Q: The target is a DUF3224 domain-containing protein from Pseudonocardiaceae.

Target sequence: MIAGMSTTTGRFDLTRWDEDTYHDEHGVRLVAVSVAKAFEGGISGTSTARLLQALAKEGAAAYVGIEHVSAAVDGRSGTFVLQHCAVASDTGRQLTVEVVPNSGSGQLAGISGELTITVSPEGEHTYSFTYELG

Starting minibinder: MLRIAINEKKRQLVIADDDGDALYWFDLTPEGYLDVQLRLGDGKRPLVERVPARDFAEAEAYARRYAAELEARR

In silico complex, binder last:
């Protein structure tokens, strides 16, 4: 049987966002962030993450992050890790959120995929998660 | 084409893309500053710029110039 890509959607709330600005010089701020999320929808559960942000001059910014998810995905329970990489500037922006290979456990063993996030003008976070169980 | 969502009651303007994904928020503070906040990933919006703006009309004019400049560089 060939495993196919599935797509599931939902929303999340930030339940913890603790910042630690550890450098703020020459127009550059570096911020470590401790994050928690609560997911609803196709992903139902929680996560925690650690981010490192760089906020630079003229509105440029970047971050990297590692997020541990403990959740049911379309009814299958387990854990997995997401890696985040983002850059934003006046010339463009990029965000990738991908499952770390071999990070799945439980019913999510073998999971791979990518997550996209949309933020509405009202500030609501919605996601689309495209994944396979390998 | 970038879009601007306006909420005068919240004293806020938002630049969004064609898909409705927010890129920047502009909040006019009671003290007469326009806080420019960047959408960076999935988290809270970092403040990346603060400029004076005496009223909402000035805030809107600034946000529209900001959007036009972003569009020109895309």
């Amino acid at each position: 049987m060939i495993a196919g890509m599935s797509t599931t959607t939902g929303r999340f709330d930030l339940t913890r966002w603790d910042e630690d600005t550890y450098h703020d010089e020459h127009g550059v701020r570096l911020v470590a962030v401790s994050v928690a999320k609560a997911f609803e929808g196709g992903i139902s559960g929680t996560s925690t993450a650690r981010l490192l942000q760089a906020l630079a001059k003229e509105g440029a910014a970047a971050y990297v992050g590692i997020e541990h998810v403990s959740a049911a995905v379309d009814g299958r329970s387990g854990t997995f890790v997401l890696q985040h990489c983002a850059v934003a500037s006046d010339t463009g922006r990029q965000l990738t959120v991908e499952v770390v290979p071999n990070s799945g456990s439980g019913q999510l063993a073998g999971i791979s995929g990518e997550l996209t996030i949309t933020v509405s003008p009202e500030g609501e976070h919605t996601y689309s998660f495209t994944y396979e169980l390998g | 084409m970038l879009r601007i969502a306006i909420n005068e009651k919240k004293r806020q303007l938002v630049i969004a893309d064609d898909d409705g994904d927010a890129l920047y928020w502009f909040d006019l503070t009671p003290e007469g500053y326009l806080d420019v906040q960047l959408r960076l990933g999935d988290g809270k919006r970092p403040l990346v710029e603060r400029v004076p703006a005496r009223d909402f009309a000035e805030a809107e004019a600034y946000a529209r110039r900001y959007a036009a400049e972003l569009e020109a560089r895309r």

A: Every structure and binding effect here is computed, so each is presumably a reasonable guess, but none is a measurement.

Q: The first step is W25F+D42E. Binder W25 rests on target V119 and hydrogen-bonds to P121's backbone; binder D42 salt-bridges target K37 and touches F12 and I117. Does binding improve?

A: No, predicted binding stays about the same, so the start remains the working design. E42 keeps the salt bridge, but F25, lacking tryptophan's ring NH, loses the hydrogen bond. Opposing effects could be cancelling.

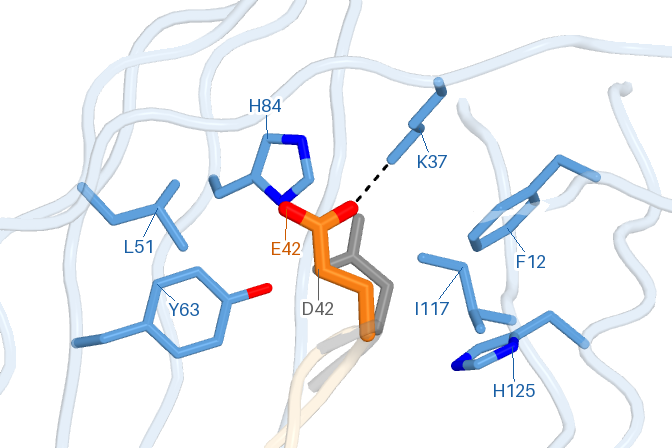
D42E, old side chain gray and new orange, with target residues including F12, K37 and I117 in blue. In every panel, a dashed line is a polar contact in that particular model; the text goes by what most predictions agree on, which may be fewer bonds.

Q: Binder L38 touches target A88, and binder L47's backbone hydrogen-bonds to target R29. What's the effect of L38Y+L47W?

A: Strongly negative in the prediction, with no reliable bound arrangement. The aromatics may be too bulky, but neither is tested alone.

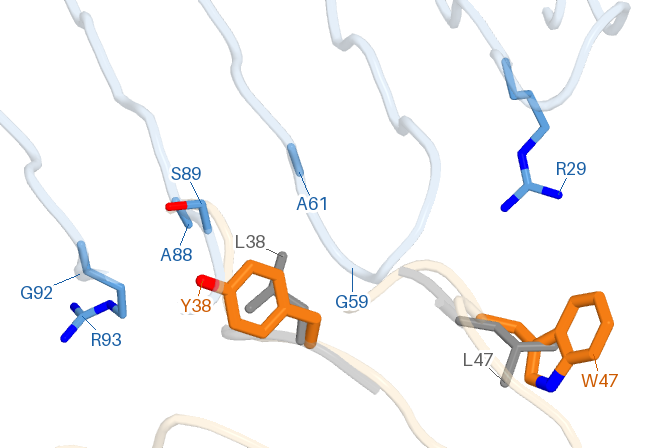
L38Y+L47W with target R29, G59 and A88.

Q: Binder L40 nestles against target A61, A62 and Y63. Does binding survive L40F+L47R, which also alters the residue bonded to target R29?

A: No, it is predicted to weaken sharply. The binder's placement becomes uncertain, so contacts cannot explain why.

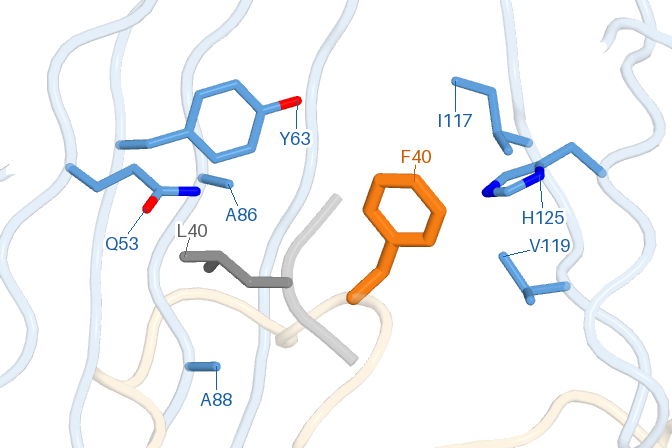
L40F overlaid on the earlier pose, with target Q53, Y63 and A88.

Q: Binder R39 hydrogen-bonds to target I117's backbone and touches V119; binder L70 touches target D90. Does R39W+L70K help?

A: No, modelled binding is worse. W39 spreads across target R93, I117 to V119 and H125, and K70 salt-bridges target D90. However, arginine's hydrogen bond goes, as does binder D21's to target V119, perhaps outweighing those gains.

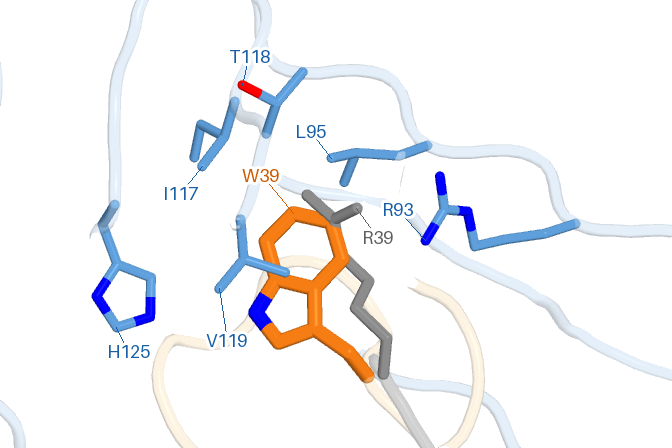
R39W with target R93, I117 and V119.

Q: Binder L70 and R73 both lean on target D90, R73 with a salt bridge. What does L70Y+R73S do?

A: Its predicted effect is very negative, leaving no dependable placement. Serine cannot replace the salt bridge, which is one possible cause.

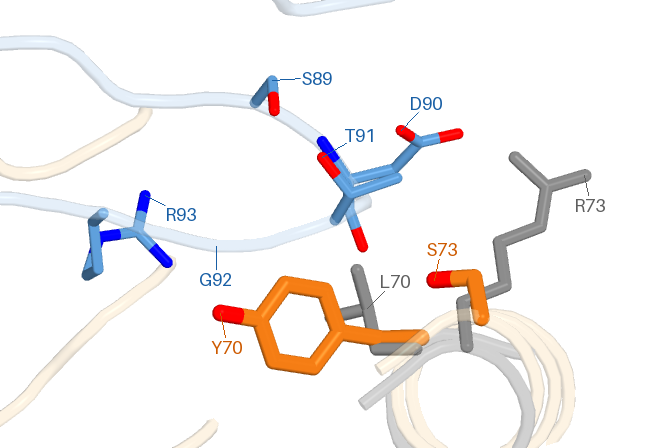
L70Y+R73S overlaid on the earlier pose, around target D90.

Q: Binder A5 touches target P121, and binder L40 meets target A61 to Y63. Does binding survive A5G+L40F intact?

A: No, it weakens in the prediction. F40 also reaches target Q53, L55 and A88, but G5 loses P121. Glycine may loosen the binder's first strand, though phenylalanine could share the blame.

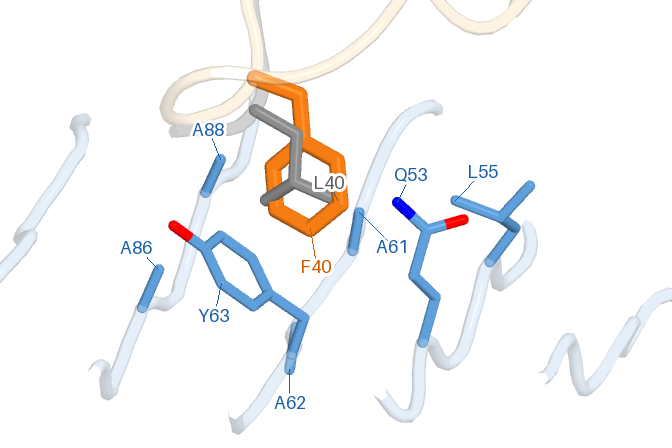
L40F with target Q53, L55, Y63 and A88.

Q: R39L+L40A changes the binder loop touching target I117, V119 and A61 to Y63. Does it bind better?

A: No, it is expected to bind far worse, with no trustworthy pose. Removing a hydrogen-bonding side chain and shrinking its hydrophobic neighbour plausibly unseats the loop.

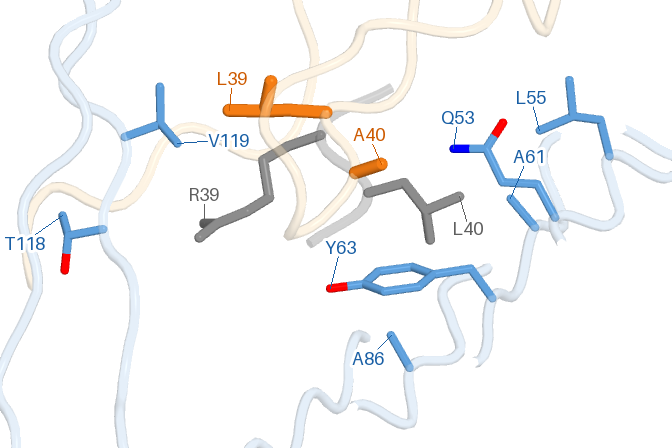
R39L+L40A with target A61, Y63 and V119.

Q: What's the effect of L47D+L70H, replacing the leucines beside target R29 and D90?

A: Strongly negative, as modelled. No clear binding geometry emerges, so the cause is unresolved, although every pair altering binder L47 so far fares this way.

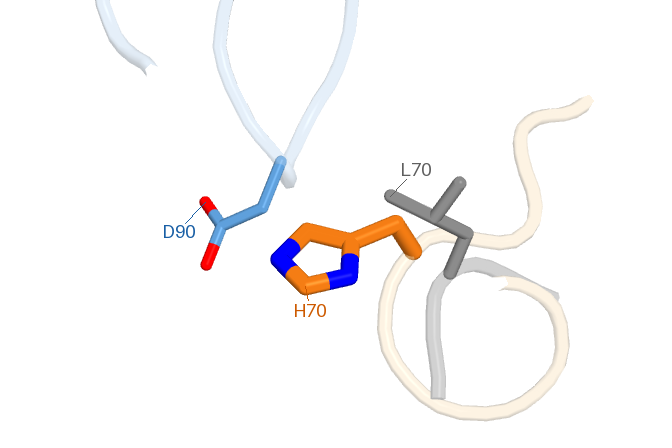
L70H overlaid on the earlier pose, with target D90.

Q: Binder D42 pairs with target K37, and binder K44 lies against target W17. Does binding survive D42E+K44S?

A: Yes, and predicted binding improves, making this the working design. E42 retains the salt bridge and its backbone hydrogen bond to target H125, while S44 only grazes target W17 and Q53. Glutamate's reach may suit K37, or the loop may benefit from losing lysine; the pair shares the credit.

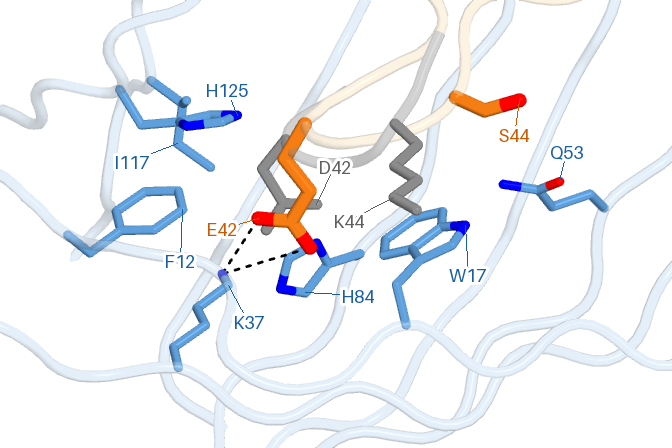
D42E+K44S with target W17, K37 and H125.

Q: Binder D21 touches target T118 and hydrogen-bonds to V119's backbone; binder L38 sits on target A88. Does D21N+L38F strengthen binding?

A: No, computed binding is far worse. N21 bonds to target T118 instead, F38 adds target G59 and A61, and binder L70 leaves target D90. The rerouted bond or larger ring may shift the binder unfavorably.

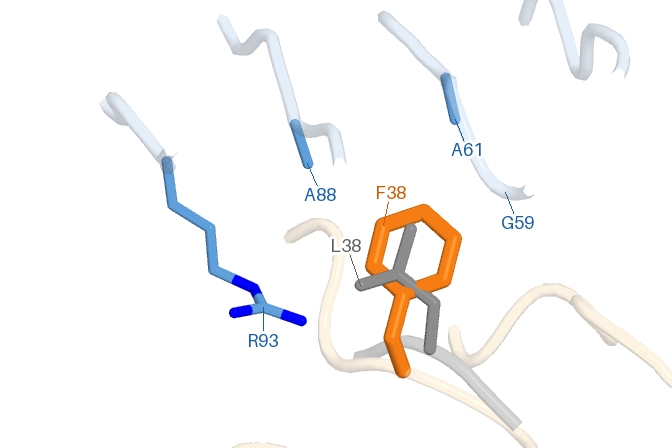
L38F with target G59, A61 and A88.

Q: What about L38V+S44M, given binder L38's contact with target A88 and binder S44's faint touch on target W17 and Q53?

A: The predicted effect is negative. M44 packs against target Q53, L55 and Y63, and V38 meets target R93. But binder L23, W25 and P46 each lose an interaction, suggesting that the new packing compromises the fit elsewhere.

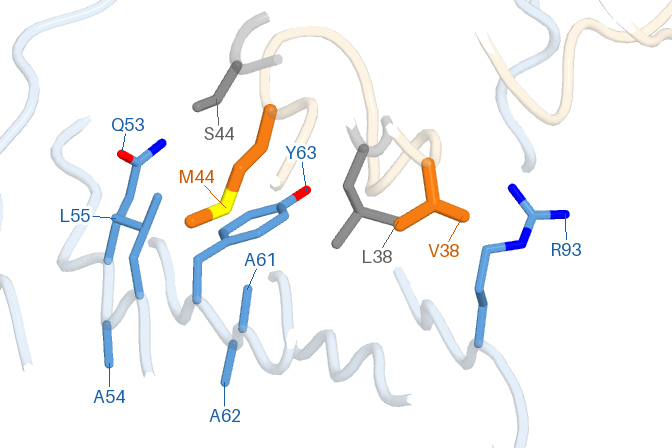
L38V+S44M with target Q53, L55, Y63 and R93.

Q: Binder W25 bonds to target P121, and binder E42 pairs with target K37. Does binding withstand W25F+E42D?

A: No, it is predicted to fall steeply. F25 touches target V119 without the hydrogen bond, and D42 trades the salt bridge for target W17, L51 and Y63. Losing both polar anchors probably matters.

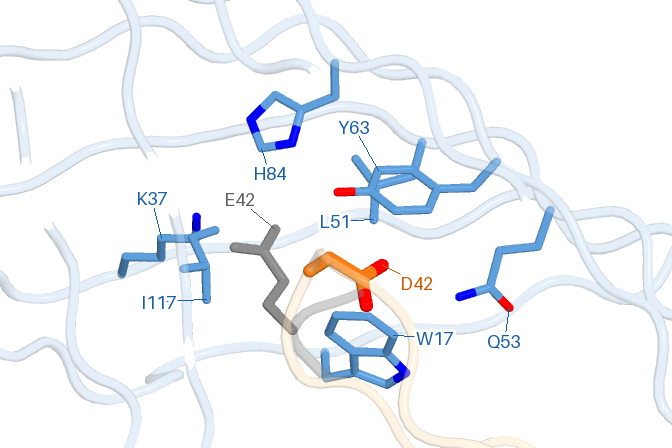
E42D with target W17, K37, L51 and Y63.

Q: Binder A22 bonds backbone to backbone with target V119, and binder L23 rests on target R93. Is A22I+L23A an improvement?

A: No, modelled binding is far worse, without a convincing placement. Branched isoleucine might disturb the backbone pairing, while alanine offers less packing surface.

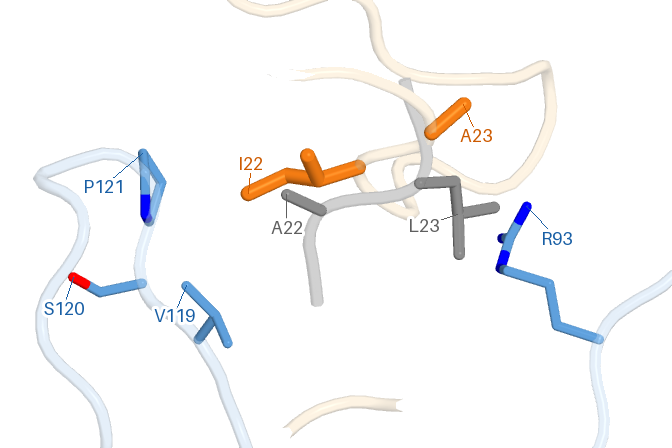
A22I+L23A with target R93 and V119.

Q: Binder A16 just brushes target P121, and binder E49 has no lasting target contact. What's the effect of A16T+E49K?

A: Positive in the prediction, so both substitutions join the working design. T16 still only brushes P121 and K49 finds no steady partner, so the contacts don't explain the gain.

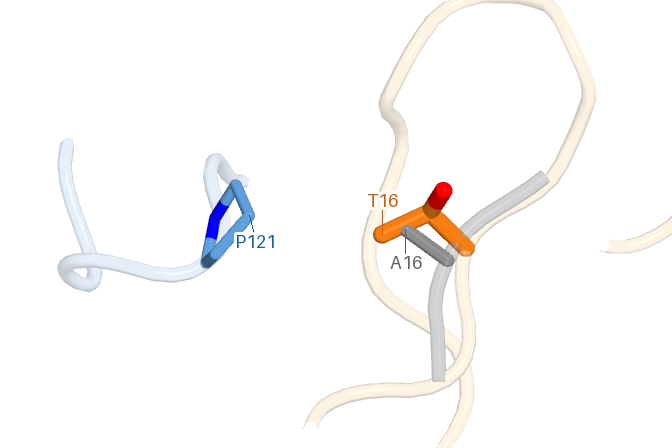
A16T with target P121.

Q: Binder D21 and W25 hydrogen-bond to the target backbone at V119 and P121. Does binding survive D21E+W25F intact?

A: No, predicted binding weakens greatly. E21 preserves aspartate's contacts, whereas F25 hardly reaches the target. That points toward W25F, but its neutral showing alongside D42E suggests context matters.

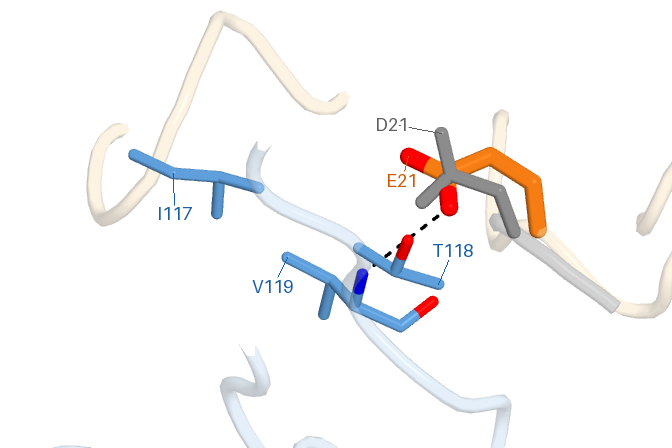
D21E with target I117, T118 and V119.

Q: Binder E42 salt-bridges target K37, and binder S44 skims target W17. Does E42D+S44P bind better?

A: No, it is expected to bind worse. D42 keeps the same partners and P44 packs against W17, so the contacts give no clear reason. Proline might constrain the loop.

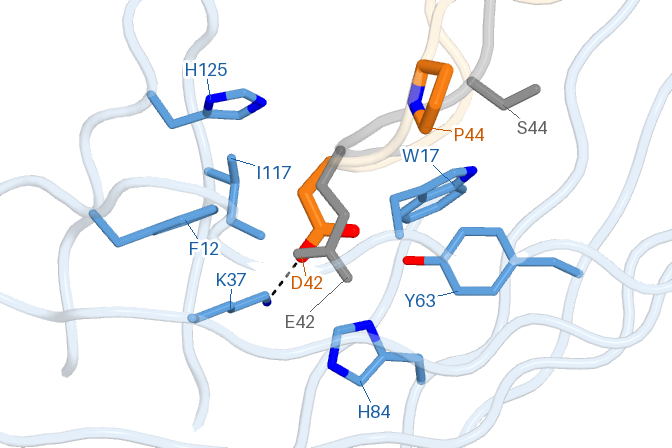
E42D+S44P with target F12, W17 and K37.

Q: In the binder's helix, Y62 has no steady target contact, and L70 touches target D90. What's the effect of Y62F+L70Y?

A: Positive, as modelled, and both are kept. F62 still lacks a target partner, while Y70 lies against D90, perhaps offering a broader surface. This hints that R73S drives the loss with L70Y+R73S, though the backgrounds differ.

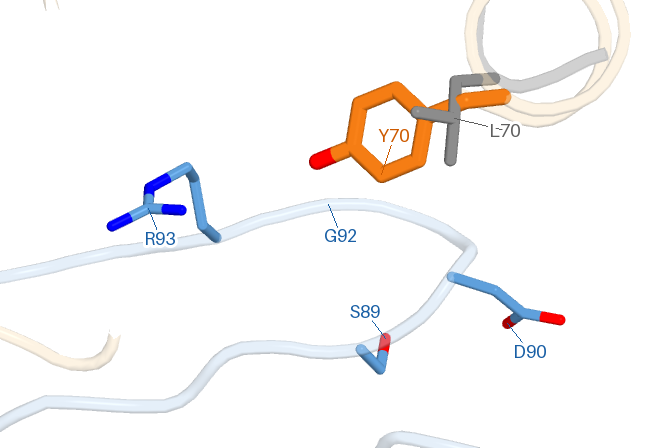
L70Y with target S89, D90 and R93.

Q: Which design comes out best overall?

A: The one carrying A16T+D42E+K44S+E49K+Y62F+L70Y, predicted to bind far better than the start, with a confidently modelled interface.

Its sequence: MLRIAINEKKRQLVITDDDGDALYWFDLTPEGYLDVQLRLGEGSRPLVKRVPARDFAEAEAFARRYAAEYEARR

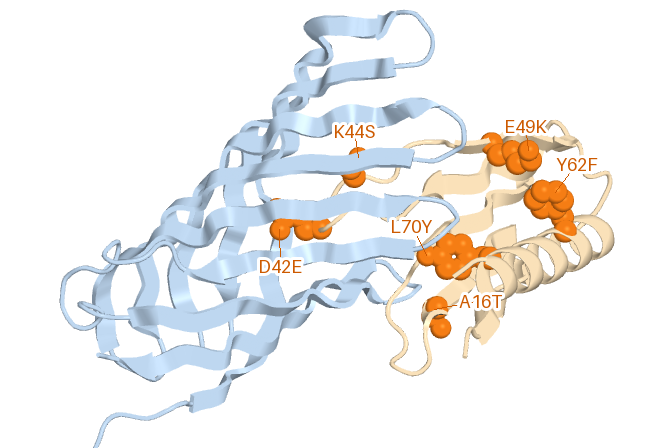
The final complex, target pale blue and binder pale orange, with substituted side chains as orange spheres.

Q: What does this target want from a binder?

A: The predictions favor hydrogen bonds to the target backbone from I117 to P121, supplied by binder D21, A22's backbone, W25's ring NH and R39's long polar side chain. They favor medium hydrophobic side chains at binder 38 and 40, against target A88 and A61 to Y63. Charges pair up too: binder E42, accompanied by a small S44, meets target K37, and binder R73 meets target D90 beside aromatic binder Y70.

They disfavor trading those polar anchors for extra packing, and every variant replacing binder L38, L40 or L47 fares worse. Because substitutions come in pairs, preferences at single positions remain inferences.